# Side-chain swaps in a minibinder against a staphylococcal thiol peroxidase

The target was thiol peroxidase from Staphylococcus aureus, an enzyme that reduces peroxides.

Target sequence: MTEITFKGGPIHLKGQQINEGDFAPDFTVLDNDLNQVTLADYAGKKKLISVVPSIDTGVCDQQTRKFNSEASKEEGIVLTISADLPFAQKRWCASAGLDNVITLSDHRDLSFGENYGVVMEELRLLARAVFVLDVDNKVVYKEIVSEGTDFPDFDAALAAYKNI

The site combined a hydrophobic patch, formed by the target's Leu34, Leu85, Pro86 and Phe87, with a charged rim that included Arg91, Arg108 and Arg124. A 69-residue minibinder met it with two helices and an N-terminal loop.

Starting binder: DEFEFDEDMSPKELREYYFEKKARSLLEFADELSRDEIIEFAEYIIEEFRELGPNNEEFIEKLKELIER

Folding the sequences together gives this model.
């Protein structure tokens, strides 16, 4: 069982651990209008999956903006996944003026969190993480941020995304 | 801008605080949501409060009233 910290306090991650070189597991999440979305819906595209605990907080807001602004310069797709309610994600996108950001909610069953091993058990939120998948859904970059209030390594994640 | 968590909150208290924020937000913006959204989000928050224990009855009652509108 993987342990991280959040504001220095211990947090235990729940779910299946995946590694670079594995084929990424599927997930079932919700778009802003409660339609089901799965990994297969993005077949044939390289993917940067940005995982945040709560999209409307400072670090999560900046992570989302950074990845979407930088990764949008490439062919591929950026997904932002959190356990926020779909309407909260929709409100965040509208207030930020970012109509083209894809936000997906794992609130219903934690399908993404369980399958990717990023559920913060104590908080019922997703850990801060980044996964980069190639066109065949093989994981080429995995980062789970060890202190949940820190930023991910943007340069490393973006380099991995650009390199495929 | 960041979580309002500090060292004084236990993990359980932080989880309660976060779900209370979800409840307040749902109650505040419900008029902008469809019936399906209201039911989905209210039932989700109610179930979480029940798993956390009895301390959240006021929110549970308000959310049930929202479902009944």
């Amino acid at each position: 069982m993987t342990e991280i910290t959040f504001k220095g306090g211990p947090i235990h991650l729940k779910g299946q651990q995946i590694n670079e070189g594995d084929f990424a597991p599927d997930f079932t999440v919700l778009d802003n209008d409660l339609n089901q979305v799965t990994l297969a819906d993005y077949a044939g595209k390289k993917k940067l999956i940005s995982v945040v605990p709560s999209i409307d907080t400072g670090v999560c807001d900046q992570q989302t903006r950074k990845f979407n602004s930088e990764a949008s310069k490439e062919e591929g797709i950026v997904l932002t996944i959190s356990a926020d309610l779909p309407f909260a994600q929709k409100r965040w996108c509208a207030s930020a003026g970012l109509d083209n950001v894809i936000t997906l909610s794992d609130h219903r069953d934690l399908s993404f969190g369980e399958n990717y091993g990023v559920v913060m058990e104590e908080l019922r939120l997703l850990a801060r993480a980044v996964f980069v998948l190639d066109v065949d859904n093989k994981v080429v970059y995995k980062e789970i941020v060890s202190e949940g209030t820190d930023f991910p390594d943007f340069d490393a994640a973006l380099a991995a995304y650009k390199n495929i | 801008d960041e979580f309002e968590f500090d060292e004084d909150m236990s993990p359980k208290e932080l989880r309660e605080y976060y779900f209370e924020k979800k409840a307040r937000s749902l109650l505040e913006f419900a008029d902008e949501l469809s019936r399906d959204e209201i039911i989905e989000f209210a039932e989700y928050i109610i179930e979480e409060f029940r798993e956390l224990g009895p301390n959240n009855e006021e929110f549970i009652e308000k959310l049930k009233e929202l479902i009944e509108r």

Nothing here was measured; every structure and every effect on binding was predicted. Each variant was compared with its parent, the best design up to that point. All swaps were in the binder.

## Leucine in place of Glu37, phenylalanine in place of Tyr44

Both residues lay in the second helix. Glu37 touched the target's Leu34, while Tyr44 packed against its Leu85 and His107 and hydrogen-bonded to its Arg124.

The pair left predicted binding essentially unchanged and was not kept. Leu37 still touched target Leu34, and Phe44 traded the hydrogen bond for packing against the arginine.

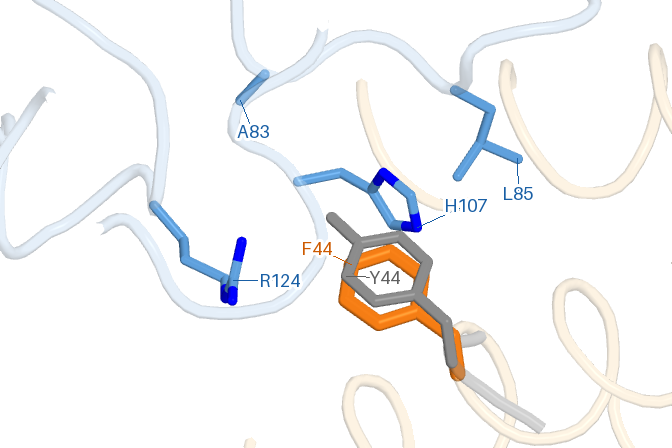
Phenylalanine in place of Tyr44 near target Leu85, His107 and Arg124, with the old side chain gray, the new one orange and target residues blue. Here and below, any dashes link polar atoms that lie close in one sampled model; the text follows the consensus of the predictions, so the two can differ.

## Phenylalanine in place of Tyr44

Made alone, this swap removed only the hydroxyl that had bonded to target Arg124.

The variant was predicted to hold the target more tightly and became the parent. Phe44 packed against target Leu85, His107 and Arg124, although the binder's Lys22 lost a hydrogen bond to the target Ala83 backbone. Burying a hydroxyl costs it its water, and its bond here may not have repaid that cost. By comparison, Leu37 had apparently cancelled the benefit.

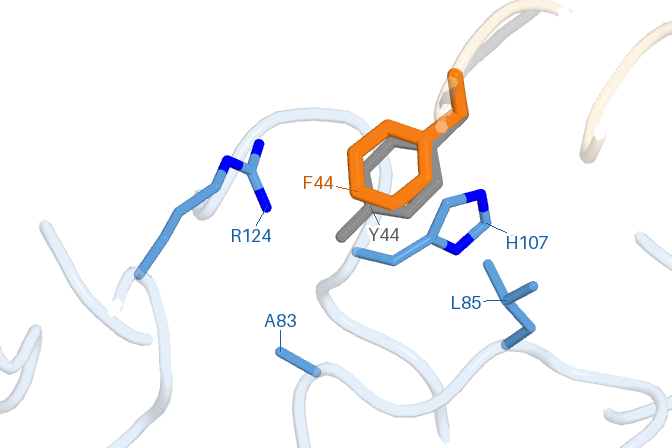
Phenylalanine in place of Tyr44, with target Ala83, Leu85, His107 and Arg124.

## Threonine in place of Ser25, phenylalanine in place of Leu33

Ser25, in the first helix, and Leu33, in the loop after it, both rested against target Phe87.

In the model, the swaps severely impaired recognition and were discarded. Both new residues touched Phe87, and Thr25 reached target Arg91, but the binder shifted. Despite new polar contacts, its Tyr18 and Phe19 left target Leu125 and Arg124. The added bulk perhaps crowded Phe87, though neither swap could be blamed individually.

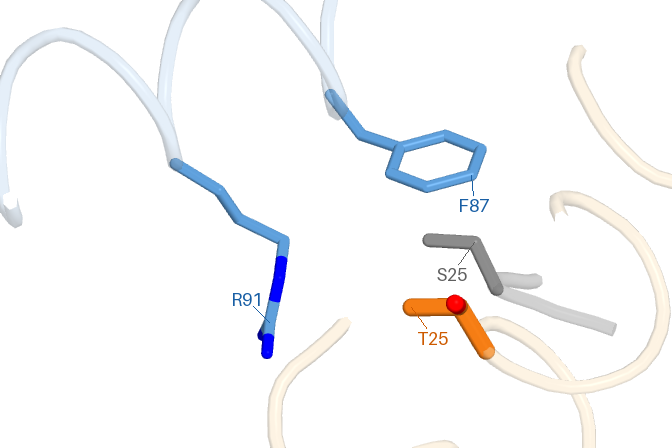
Threonine in place of Ser25, with target Phe87 and Arg91.

## Leucine in place of Phe29

Phe29, in the first helix, lay against the target's Phe87 and Arg91.

The swap destabilized the modelled complex and was dropped. Leucine kept both neighbours, but the salt bridge from binder Glu32 to target Arg91 disappeared. A flat aromatic face probably supported the arginine and the neighbouring ring better than a branched chain could.

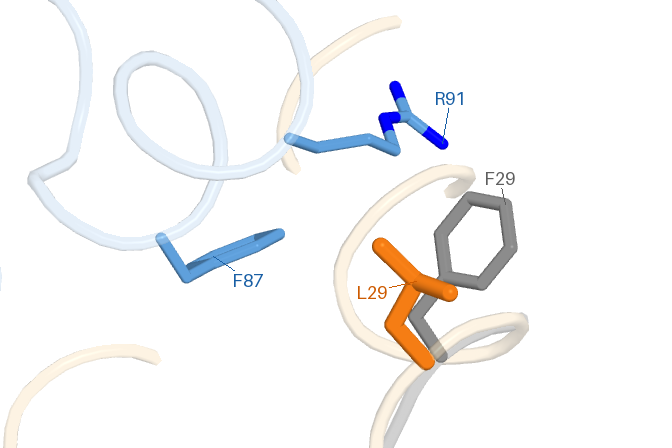
Leucine in place of Phe29, with target Phe87 and Arg91.

## Tyrosine in place of Lys22

Lys22 projected from the first helix onto target Leu85.

The computed effect was detrimental, so lysine stayed. Tyr22 kept that contact and hydrogen-bonded to target Asp84, while binder Phe19 and Phe29 lost contact with target Arg124 and Phe87, respectively. A flexible, positive side chain may have suited the area near Asp84 better than a rigid, neutral ring.

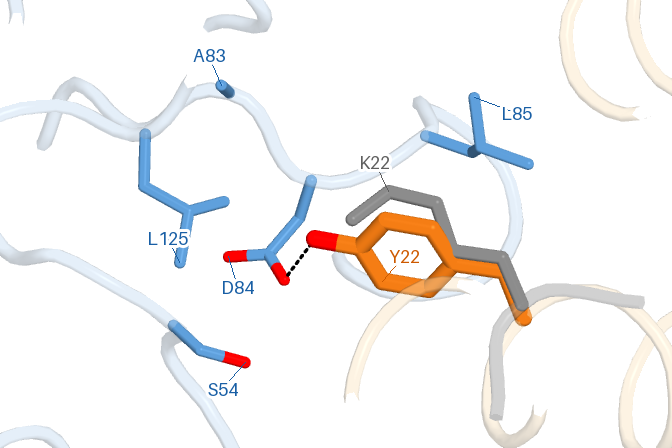
Tyrosine in place of Lys22, with target Ala83, Asp84, Leu85 and Leu125.

## Glutamine in place of Glu7, aspartate in place of Glu32

Glu7, in the N-terminal loop, only grazed target Lys7. Glu32, at the end of the first helix, formed a salt bridge with target Arg91.

Predicted affinity was preserved, and the parent stood. Gln7 remained peripheral and Asp32 kept the bridge, suggesting that either acid could reach the arginine.

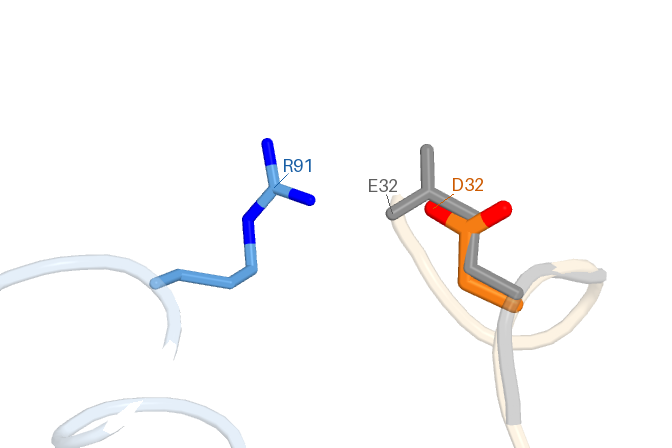
Aspartate in place of Glu32, with target Arg91.

## Aspartate in place of Phe5, asparagine in place of Pro11

Phe5, in the N-terminal loop, packed against the target's Phe6 and Lys7. Pro11, early in the first helix, touched its Glu122.

Together the swaps made a better predicted binder, and both were carried forward. Asp5 had no lasting target contact, but neighbouring Asp6 gained a salt bridge to target Lys7. Asn11 still touched Glu122 and added a hydrogen bond to the target Pro10 backbone. Either new bond might have helped; the swaps were never separated.

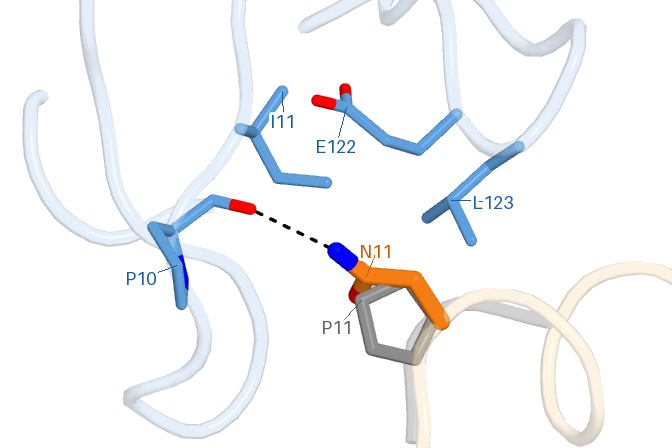
Asparagine in place of Pro11, with target Pro10, Ile11, Glu122 and Leu123.

## Tyrosine in place of Lys22 in the new parent

Lys22 still lay against target Leu85 in this background.

The variant was predicted to grip more loosely and was set aside. Tyr22 packed against target Asp84 and Leu85 and hydrogen-bonded to the Ala83 backbone. These additions apparently did not make up for lysine's charge or flexibility.

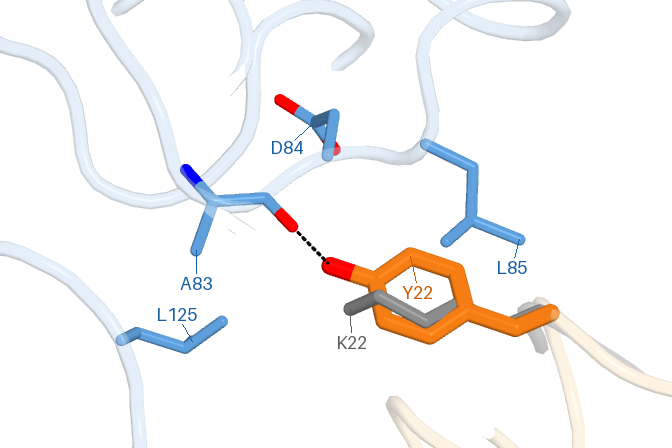
Tyrosine in place of Lys22, with target Ala83, Asp84, Leu85 and Leu125.

## Tyrosine in place of Phe41

Phe41, in the second helix, covered the target's Leu34, Leu85, Pro86 and Phe87.

Modelled recognition remained intact, and the parent was retained. Tyr41 kept this packing and hydrogen-bonded to the target Phe87 backbone, while binder Leu26 lost touch with that residue. The ring, common to both side chains, probably did the work.

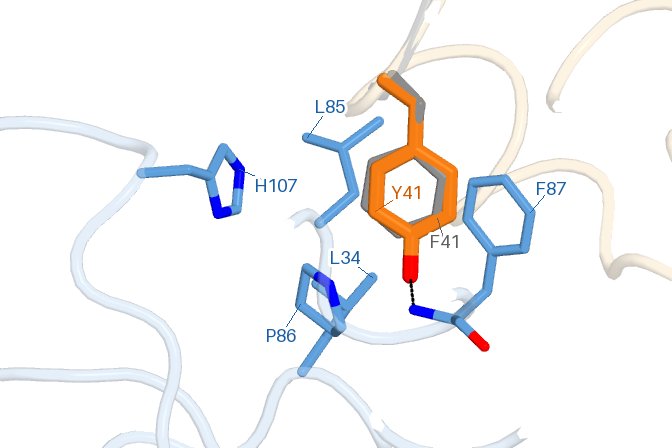
Tyrosine in place of Phe41, with target Leu34, Leu85, Pro86 and Phe87.

## Glutamate in place of Phe3

Phe3, in the N-terminal loop, touched the target's Phe6, Lys7, Thr57 and Thr149, and its backbone hydrogen-bonded to Lys7.

The complex's computed stability hardly changed, and the swap was not adopted. Glu3 made no persistent contact with the target. Phenylalanine's packing on this possibly mobile loop seemed to be worth little.

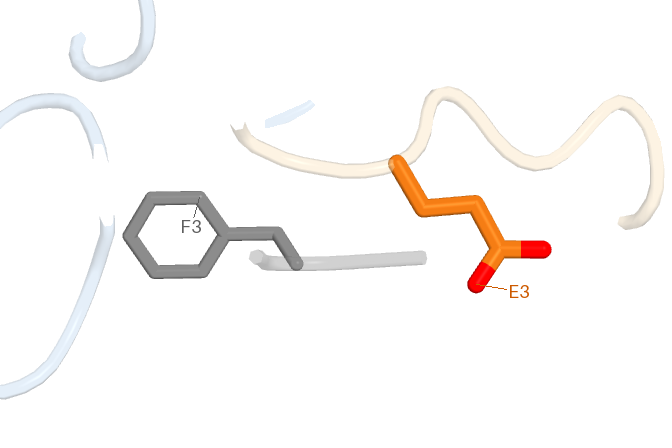
Glutamate in place of Phe3, with the old binder laid onto the new pose and no target residue near enough to draw.

## Tyrosine in place of Lys22, alanine in place of Glu40

Lys22 touched target Leu85. Glu40, in the second helix, hydrogen-bonded to target His107 and formed a salt bridge with target Arg108.

The pair was predicted to be strongly detrimental and was rejected. Tyr22 again bonded to the target Ala83 backbone, while Ala40 made no steady contact. The loss exceeded that from tyrosine alone, plausibly because both of glutamate's polar links were gone.

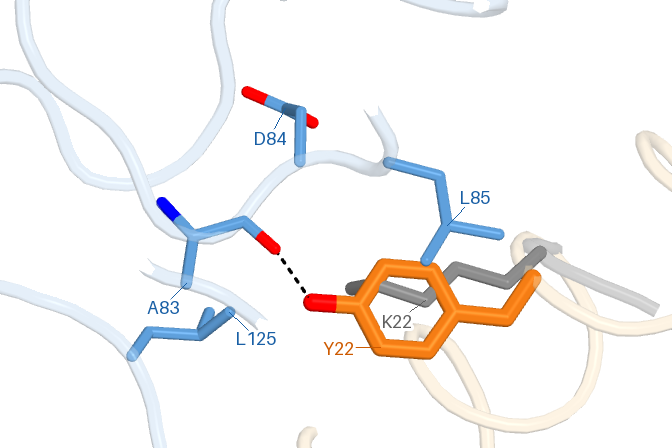
Tyrosine in place of Lys22, with target Ala83, Asp84, Leu85 and Leu125.

## Leucine in place of Asn11, tyrosine in place of Lys22

Asn11 bonded to the target Pro10 backbone and touched target Glu122; Lys22 met target Leu85.

Predicted affinity fell steeply, and neither swap was kept. Leu11 packed against target Ile11 and Glu122 but could not supply the side-chain hydrogen bond. Binder Glu40 also lost its bond to target His107. The extra loss beyond tyrosine alone suggested that position 11 preferred a polar group.

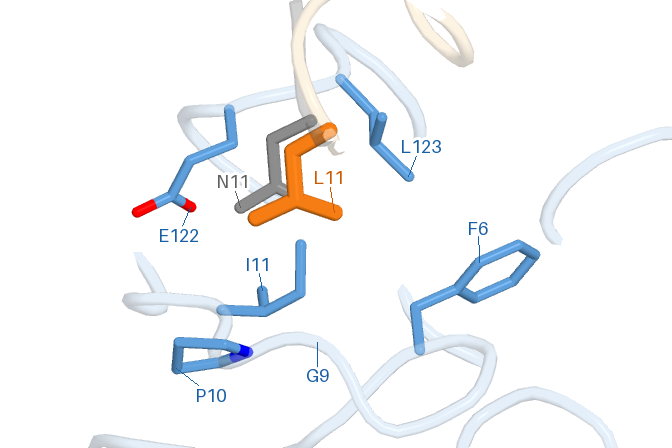
Leucine in place of Asn11, with target Pro10, Ile11, Glu122 and Leu123.

## Alanine in place of Asp1

Asp1, at the binder's N-terminus, merely brushed target Gly58.

The swap gave an equivalent predicted binder, leaving the parent in place. Ala1 made no stable contact, and there had probably been little to lose.

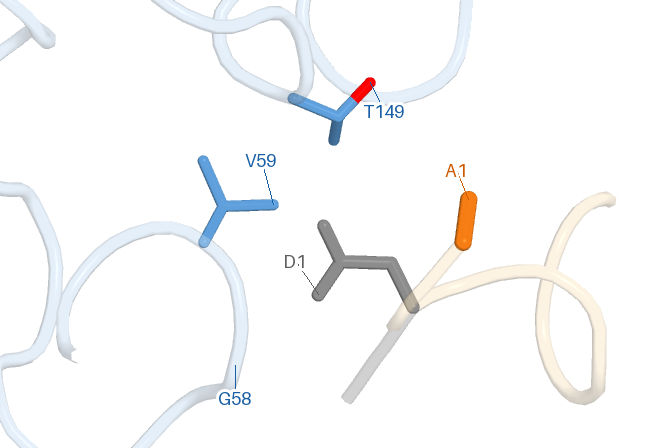
Alanine in place of Asp1, with target Gly58, Val59 and Thr149.

## Isoleucine in place of Leu14, tyrosine in place of Phe41

Leu14, in the first helix, touched the target's Lys7 and Leu123, while Phe41 covered its hydrophobic patch.

The variant was expected to hold about as tightly as the parent and did not replace it. Ile14 kept both contacts and added target Phe6. Tyr41 retained the packing, this time without a hydrogen bond. Both positions seemed to tolerate close chemical relatives.

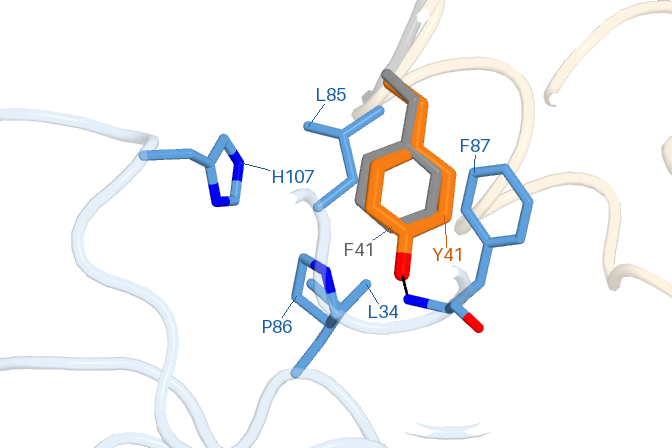
Tyrosine in place of Phe41, with target Leu34, Leu85, Pro86 and Phe87.

## Tyrosine in place of Lys22, leucine in place of Phe29

Along the first helix, Lys22 met target Leu85, and Phe29 met target Phe87 and Arg91.

Modelled recognition was greatly impaired, and the pair was discarded. Tyr22 packed against target Asp84 and Leu85. Leu29 kept the old neighbours, but binder Glu32 again lost its bridge to Arg91. Each swap had been unfavourable alone, and their costs appeared to accumulate.

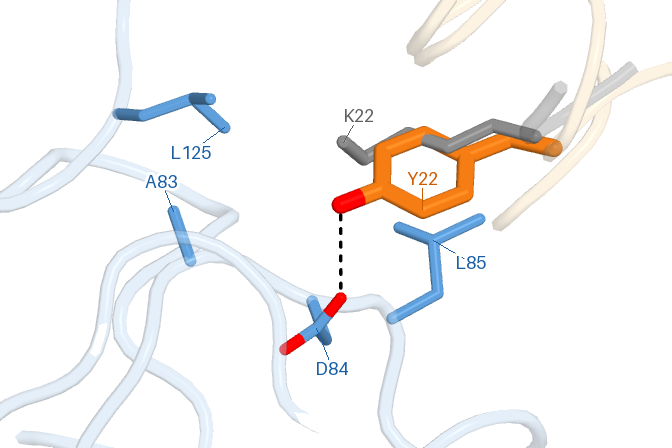
Tyrosine in place of Lys22, with target Ala83, Asp84, Leu85 and Leu125.

## Arginine in place of Phe3, tyrosine in place of Leu26

Phe3 lay among the target's Phe6, Lys7, Thr57 and Thr149. Leu26, in the first helix, touched its Phe87.

The swaps greatly destabilized the predicted complex and were dropped. Arg3 made no lasting contact, while Tyr26 spread across target Leu85, Phe87 and Ala88. New salt bridges formed elsewhere, but binder Leu14, Lys21 and Lys22 lost their links to target Leu123, Asp56 and Leu85, respectively. Since position 3 had tolerated glutamate, crowding by Tyr26 was plausible, though arginine's positive charge could also have mattered.

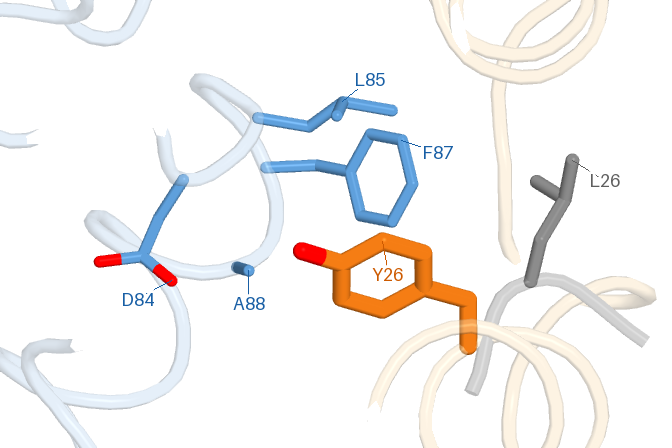
Tyrosine in place of Leu26, with target Asp84, Leu85, Phe87 and Ala88.

## The resulting design and the target's preferences

The best design carried aspartate in place of Phe5, asparagine in place of Pro11 and phenylalanine in place of Tyr44. It was predicted to bind far better than the starting design, with a confidently modelled interface.

Final binder: DEFEDDEDMSNKELREYYFEKKARSLLEFADELSRDEIIEFAEFIIEEFRELGPNNEEFIEKLKELIER

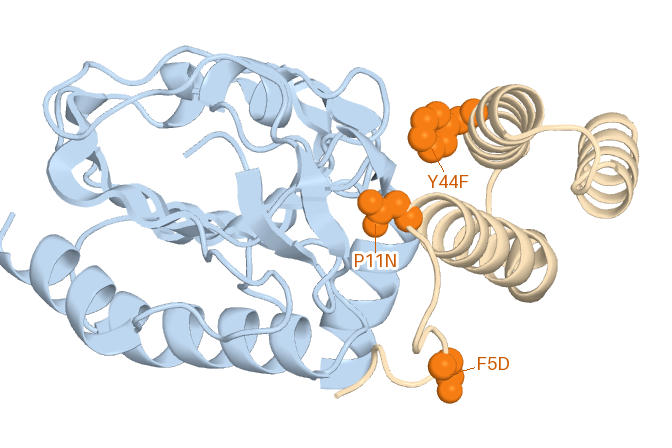
The final complex, with the target pale blue, the binder pale orange and side chains that differ from the start as orange spheres.

The predictions favoured aromatic rings around the target's Leu85 and Phe87: phenylalanine at binder positions 29 and 44, and phenylalanine or tyrosine at 41. Variants that enlarged binder residues 25 and 33, or 26, fared badly, although none isolated a single swap.

Around this core, they favoured Lys22 over tyrosine in every background, Glu40 facing target His107 and Arg108, and either acid at 32 facing target Arg91. Asp5 and Asn11 were favoured as a pair, while position 14 accepted leucine or isoleucine, and positions 1, 3 and 7 appeared more forgiving. The changes to avoid were extra bulk beside target Phe87, loss of the ring at 29, tyrosine at 22 and probably nonpolar side chains at 11 and 40, even where they brought new contacts.